Target, the Mth938-like domain-containing protein from Xanthomonadaceae: MQLTEHRNERQFFLRNADAQSVTVIDRTLRRSLVVSATRIVEDFPAQRPDQIDPAAIESILALEPEVVLLGTGVRAVFPPQSVLAQFLKCGIGLETMDNAAAARTFNVLIGEGRQAVAVFLLSS

Starting antibody Fv, numbered sequentially along each chain: VH: QVQLQQPGAELVKPGTSMKLSCKASGYTFTRHGMHWVKQRPGQGLEWIGMIYPGLGFTKYNENFKSKATLTVDKSSSTAYMQFSSLTSEDSAVYYCVRRKRGSGGGGRIVYYWGQGTTLTVSS VL: DIVLTQSPASLAVSLGQRATISCRASESDKNVIPPDYHWYQQKPGQPPKLLIFRATNLQSGIPVRFSGSGSRTDFTLTINPVEADDVATYYCHQSLETPYTFGSGTKLEIK

The two are predicted to dock like this:
Amino acid sequence: MQLTEHRNERQFFLRNADAQSVTVIDRTLRRSLVVSATRIVEDFPAQRPDQIDPAAIESILALEPEVVLLGTGVRAVFPPQSVLAQFLKCGIGLETMDNAAAARTFNVLIGEGRQAVAVFLLSS
Amino acid sequence: QVQLQQPGAELVKPGTSMKLSCKASGYTFTRHGMHWVKQRPGQGLEWIGMIYPGLGFTKYNENFKSKATLTVDKSSSTAYMQFSSLTSEDSAVYYCVRRKRGSGGGGRIVYYWGQGTTLTVSS
Amino acid sequence: DIVLTQSPASLAVSLGQRATISCRASESDKNVIPPDYHWYQQKPGQPPKLLIFRATNLQSGIPVRFSGSGSRTDFTLTINPVEADDVATYYCHQSLETPYTFGSGTKLEIK
């Protein structure tokens, strides 16, 4: 692994996540969001899994994920089969979990160099 | 091994419509976006847009929304770019480009390029 | 839209010397950390060839005389030493935000 202090060090990482907020580095965000290693997309238009429509999925796919982590608040709430089917059509893994687990899993995967995208559904 | 096969050249008359093809092999066609790039002779590169073959979602550079339509045929793993009403300004090399997420460290993103189709629009 | 300002437009260097090409992104965005800036080499009649990905990472099979540096909005491609095979046009490219964009190119020539 060839690393220098100046060139490969910055990625978003998640300090905390619960049903009401996500802290990315030093910013606390209180509306649903999408996070990749390099990008935050604020104001994701769903608060519950059944609200994830095709336009919302398009915004996730624009980040070109290898795997999508779906944080659904305080506990895992599986999305409707119609949502699952759309990710299956793209051959992209969708893993549903609570927000705290999604944040921990995201940090592990980006630390390994994986192209993970985390979606946090927040109640506001 | 990833291959993106494009016709080498096309000659067409102004005002016609045509469809450029890009046949993909060596990977799961539905898992990766397909991008299109224009390069006029002696000039730089312009991103036209992308399509996600799995769902058919598209994104376009605003400059190309009225000129180009991106589609796919999943059964043949082929991407298409359809032109509306060609002009001489559409004469260029057109590349299809597949984006790959890298394995391993560093968050690698790599594009695989077709050889390009040289489109000439001439009366 | 992220505009990439590339300089110089052309560059003539002697064999064995250092060539330096700059690329500046138009904005810094607290929601975007700049890792998906890339450098391409293009020779006549060929598609672009990736040299450097995510600003600093050397693509497999590319000679170590190519290197990338920079962060945030300012990125540099360095070729040292320059060889005859390096005559080409070089482009920076961003793939963070649609529309994806390229620099206007730098044509490298041997003096």

All structures and binding effects here are predictions from computer-modelled interfaces, not measurements.

Trial 1. Heavy-chain R31 rests against target G91 and hydrogen-bonds to its backbone. What is the predicted binding consequence of R31F?

Result: Improvement. F31 gives up the hydrogen bond but lies against target C90 and G91, a patch that probably prefers a nonpolar partner to a charged one. This design becomes the incumbent, the best so far.

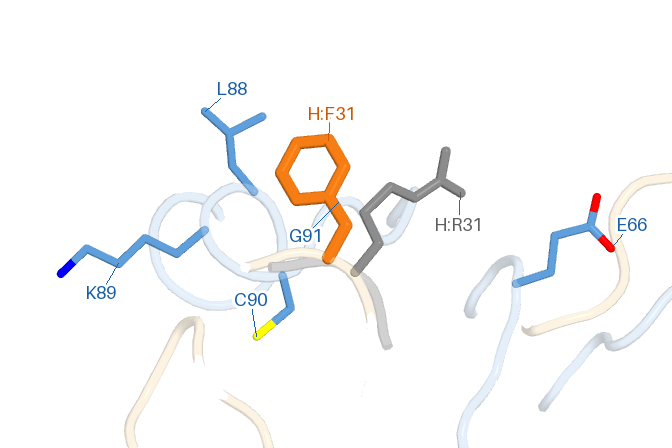
Heavy-chain R31F near target C90 and G91, with the old side chain gray, the new one orange and target residues blue. Each close-up shows one of several predicted models, with close polar atoms joined by dashes; the description keeps to bonds found in a majority of the models.

Trial 2. Light-chain P35 touches target E9. Does P35L raise predicted binding?

Result: It does. L35 meets target Q11 and T38, and light-chain I33 now packs against T38 too. Leucine's longer reach may seat the loop more snugly. The replacement joins the incumbent.

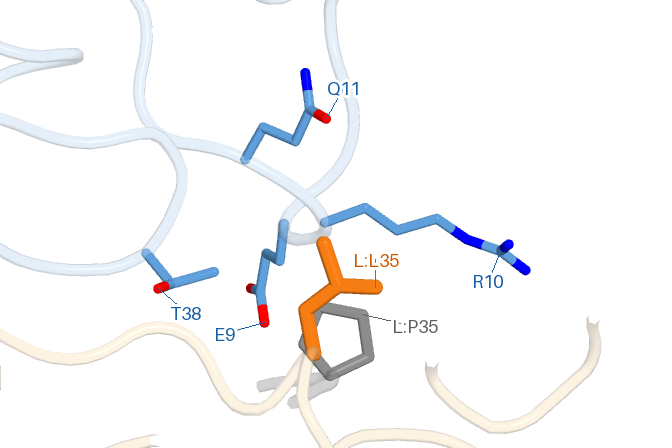
Light-chain P35L with target E9, Q11 and T38.

Trial 3. Light-chain Y100 only grazes target A62 and E64. Is Y100R expected to make a better binder?

Result: No, it is about the same. R100 forms a salt bridge with target E64, but heavy-chain H35 and R99 already engage that acid, so another partner may add little. The incumbent stays.

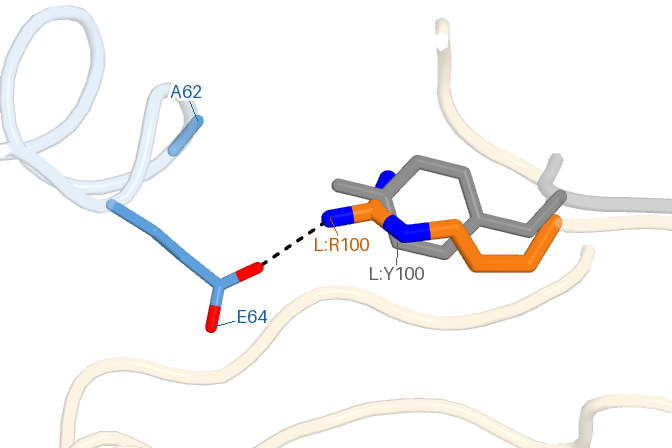
Light-chain Y100R with target A62 and E64.

Trial 4. Heavy-chain G105 brushes target E112. Is the G105R variant predicted to bind less or more avidly than the incumbent?

Result: About equally avidly. R105 also merely brushes E112, so its charge apparently finds no steady partner. Glycine is retained.

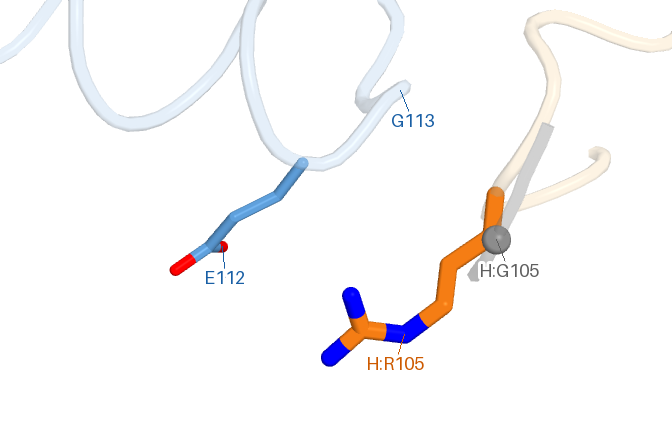
Heavy-chain G105R with target E112 and G113.

Trial 5. Light-chain Y100 sits at the fringe of target A62 and E64. What is the predicted binding consequence of Y100K?

Result: None. K100 makes no lasting target contact. With tyrosine, arginine and lysine faring alike, this position seems to contribute little. The incumbent stands.

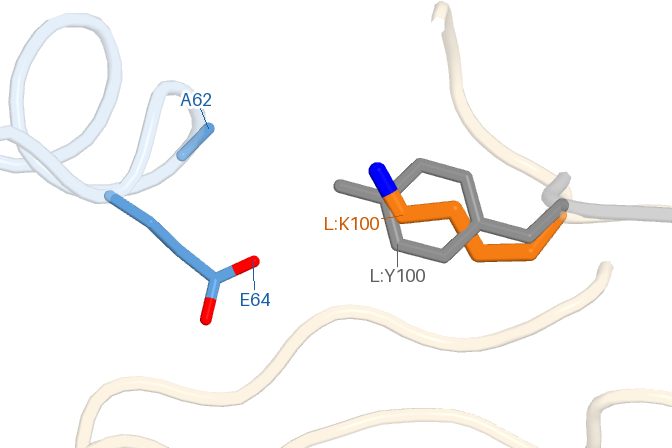
Light-chain Y100K with target A62 and E64.

Trial 6. Heavy-chain G107 scarcely reaches target G113 and Q115. Does G107H raise computed binding?

Result: It doesn't; binding is essentially flat. H107 settles against target G113, a contact perhaps too peripheral to matter. The replacement is dropped.

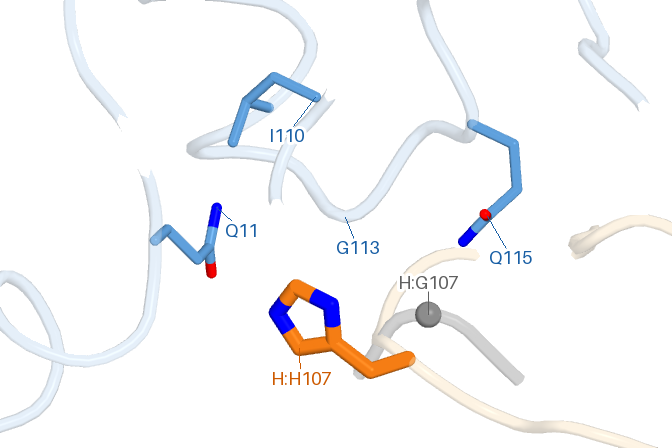
Heavy-chain G107H with target G113 and Q115.

Trial 7. Heavy-chain S103 lightly touches target E66 and R114. Does S103N make a better binder in the model?

Result: No, it is much the same. N103 only skims E66, so one loosely engaged polar group appears to substitute for another. Serine stays.

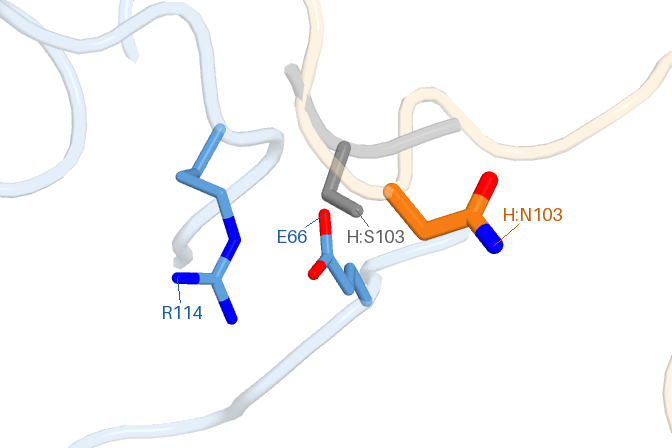
Heavy-chain S103N with target E66 and R114.

Trial 8. Heavy-chain S103R comes with light-chain L35F and D36E. Beforehand, S103 grazes target E66 and R114, L35 lies against target Q11 and T38, and D36 brushes T38. Is this variant expected to bind less or more avidly than the incumbent?

Result: About equally avidly. R103 forms a salt bridge with target E112 but approaches the positive R114. F35 keeps T38 and loses Q11, while E36 still only brushes T38. Gains and costs may cancel, and none of the replacements is kept.

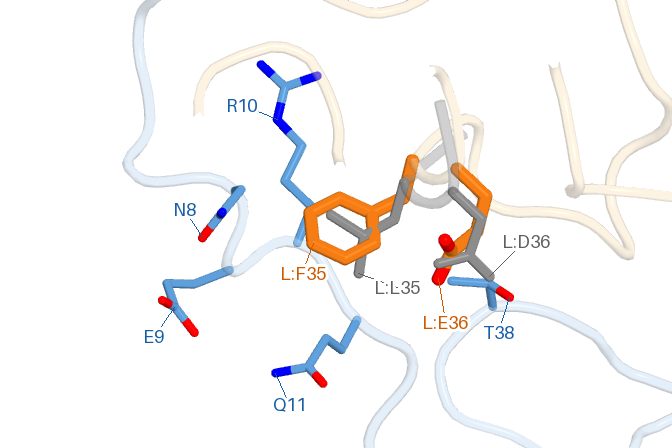
Light-chain L35F and D36E with target Q11 and T38.

Trial 9. Heavy-chain Y52 nestles against target L61, E64 and C90. Which word describes the predicted binding consequence of Y52W?

Result: None. W52 keeps those contacts and adds target I92. Either aromatic ring seems to cover this patch adequately, and tyrosine remains.

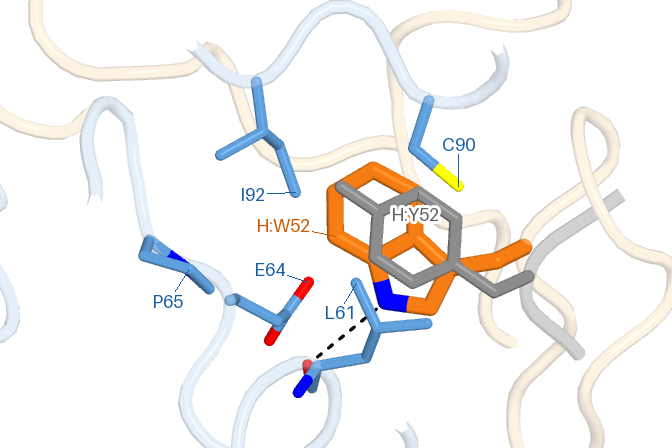
Heavy-chain Y52W with target L61, E64, C90 and I92.

Trial 10. Light-chain L35 contacts target Q11 and T38, light-chain D36 skims T38, and the backbone of light-chain L96 hydrogen-bonds to target R39. Do L35N, D36Q and L96E together raise predicted binding?

Result: They don't; they lower it. N35 only grazes target E9, R10 and T38, Q36 has no steady contact, and E96 keeps the backbone bond. Heavy-chain Y52 also loses target E64, and light-chain K30 leaves target R27. Lost leucine packing is a plausible cause, though this trial cannot isolate it. The incumbent holds.

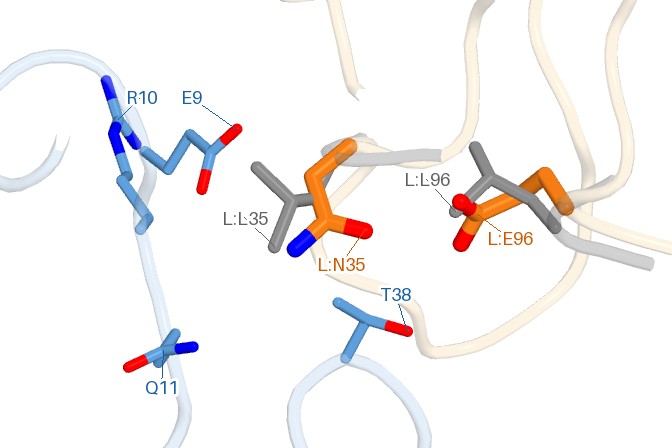
Light-chain L35N and L96E with target E9, R10, Q11 and T38.

Trial 11. Heavy-chain L55 touches target Q86, K89 and C90, while heavy-chain R108 has no steady target partner. Light-chain I33 lies against target R10, Q11, F12 and T38, bonding backbone to backbone with T38. Are L55I, R108N and I33V together predicted to make a better binder?

Result: Yes, they are. I55 adds target L61, and N108 remains unengaged. V33 trades R10 and Q11 for target E9, keeping F12, T38 and the backbone bond. New hydrogen bonds link the heavy-chain G106 backbone to target Q115 and light-chain R54 to target Q11. The reshaped side chains may let the loops settle better, but no single replacement can be credited. All three enter the incumbent.

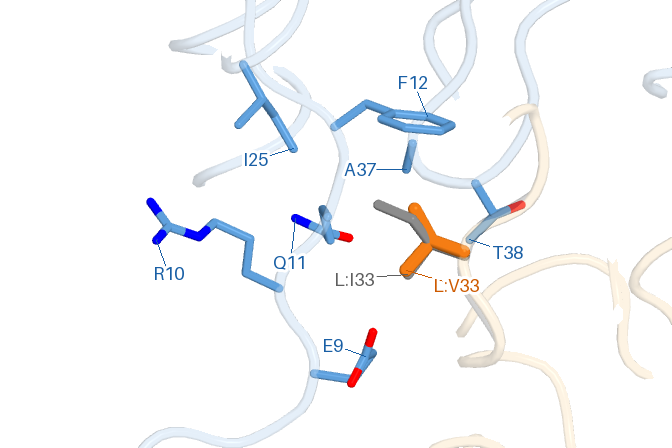
Light-chain I33V with target E9, R10, Q11, F12 and T38.

Trial 12. Heavy-chain F31 covers target C90 and G91. What is the computed binding consequence of F31V?

Result: None. V31 hardly reaches either residue, and some contacts elsewhere lapse. However, heavy-chain H32 and Y52 gain hydrogen bonds to the backbones of target C90 and L61, respectively, which may compensate. Phenylalanine stays.

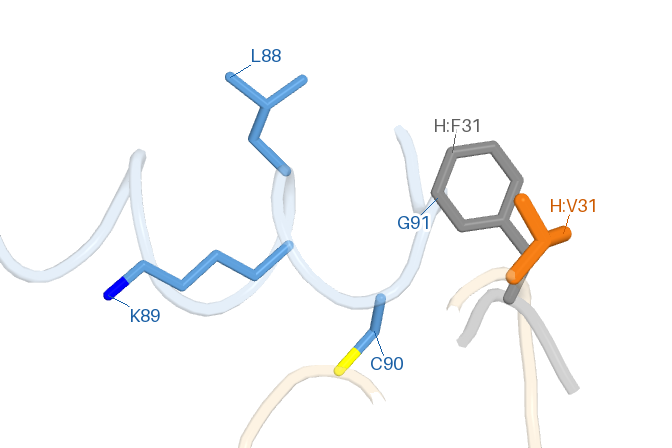
Heavy-chain F31V with target C90 and G91.

Trial 13. Heavy-chain F31 rests on target C90 and G91. Light-chain N31 hydrogen-bonds to target R27 and E42 and pairs backbones with target I40, while light-chain D36 now hydrogen-bonds to target T38. Do F31M, N31S and D36S together raise modelled binding?

Result: They don't; they lower it sharply. M31 keeps only G91, S31 has no stable contact, and S36 just grazes T38. Heavy-chain I55 also loses target Q86, and light-chain K30 loses R27. Dismantling the asparagine's hydrogen-bond network probably matters, although the other replacements may share the blame. The incumbent is unchanged.

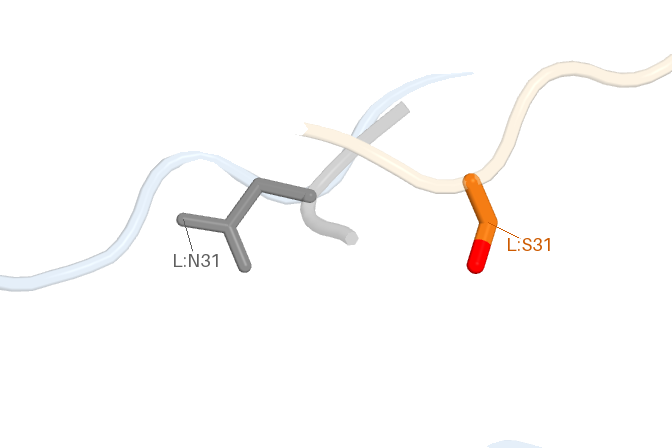
Light-chain N31S, with the old binder superimposed on the new pose.

Trial 14. Heavy-chain R99 forms a salt bridge with target E64, heavy-chain G105 brushes target G113 and Q115, and light-chain K30 presses against the like-charged target R27. With R99K, G105S and K30W, is the variant predicted to bind less or more avidly than the incumbent?

Result: About equally avidly. K99 preserves the salt bridge, S105 has no steady contact, and W30 lies against target R7, R27 and I40. Light-chain N31 stops packing against target E42. The contacts do not clearly explain why removing the like-charge pairing brings no net gain. Nothing carries forward.

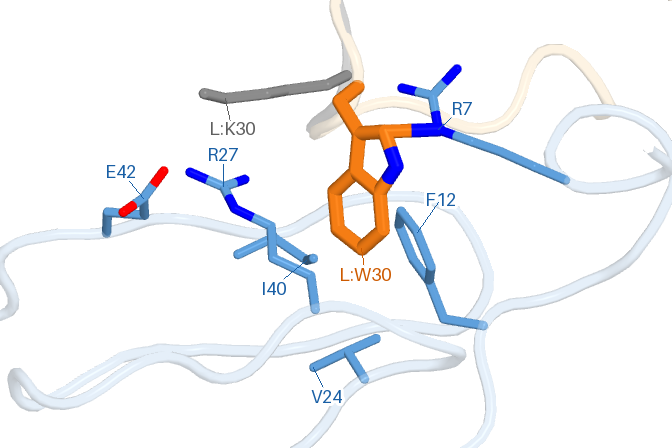
Light-chain K30W with target R7, R27 and I40.

Trial 15. Heavy-chain R101 hydrogen-bonds to the backbone of target P65 and leans on target E66. Is R101Y expected to make a better binder?

Result: No, it is about the same. Y101 lies against target E66 and Q115, which may offset losing both the P65 bond and heavy-chain G106's bond to Q115. Arginine is retained.

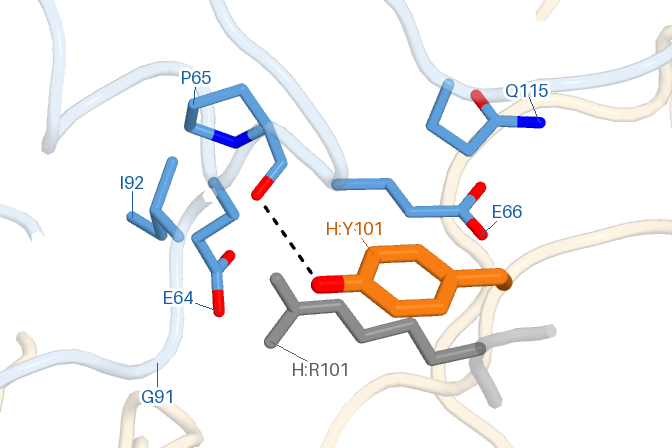
Heavy-chain R101Y with target P65, E66 and Q115.

The best design overall carries heavy-chain R31F, L55I and R108N with light-chain I33V and P35L. It is predicted to bind far better than the start, with a confidently modelled interface.

Final sequence: VH: QVQLQQPGAELVKPGTSMKLSCKASGYTFTFHGMHWVKQRPGQGLEWIGMIYPGIGFTKYNENFKSKATLTVDKSSSTAYMQFSSLTSEDSAVYYCVRRKRGSGGGGNIVYYWGQGTTLTVSS VL: DIVLTQSPASLAVSLGQRATISCRASESDKNVVPLDYHWYQQKPGQPPKLLIFRATNLQSGIPVRFSGSGSRTDFTLTINPVEADDVATYYCHQSLETPYTFGSGTKLEIK

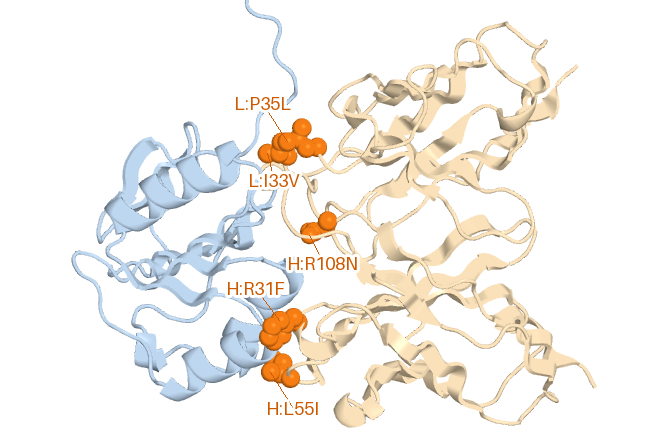
The final complex, with the target pale blue, the binder pale orange and side chains that differ from the start as orange spheres.

Against this target, the predictions favor nonpolar cover around its L61, C90 and G91. That means phenylalanine or valine at heavy-chain 31, an aromatic ring at heavy-chain 52, and heavy-chain I55 and F57 alongside. Target E64 takes a hydrogen bond from heavy-chain H35 and a positive side chain at heavy-chain 99.

They also favor aliphatic side chains at light-chain 33 and 35, against target E9, Q11, F12 and T38. Flanking these are hydrogen bonds from light-chain N31 to target R27, I40 and E42, and from light-chain D36 to target T38.

Extra charge or bulk at light-chain 100 or heavy-chain 103, 105 and 107 brings no predicted benefit in the variants tried. The changes to avoid appear to be those that strip packing or hydrogen bonds from light-chain 31 to 36, though that warning rests on combined replacements.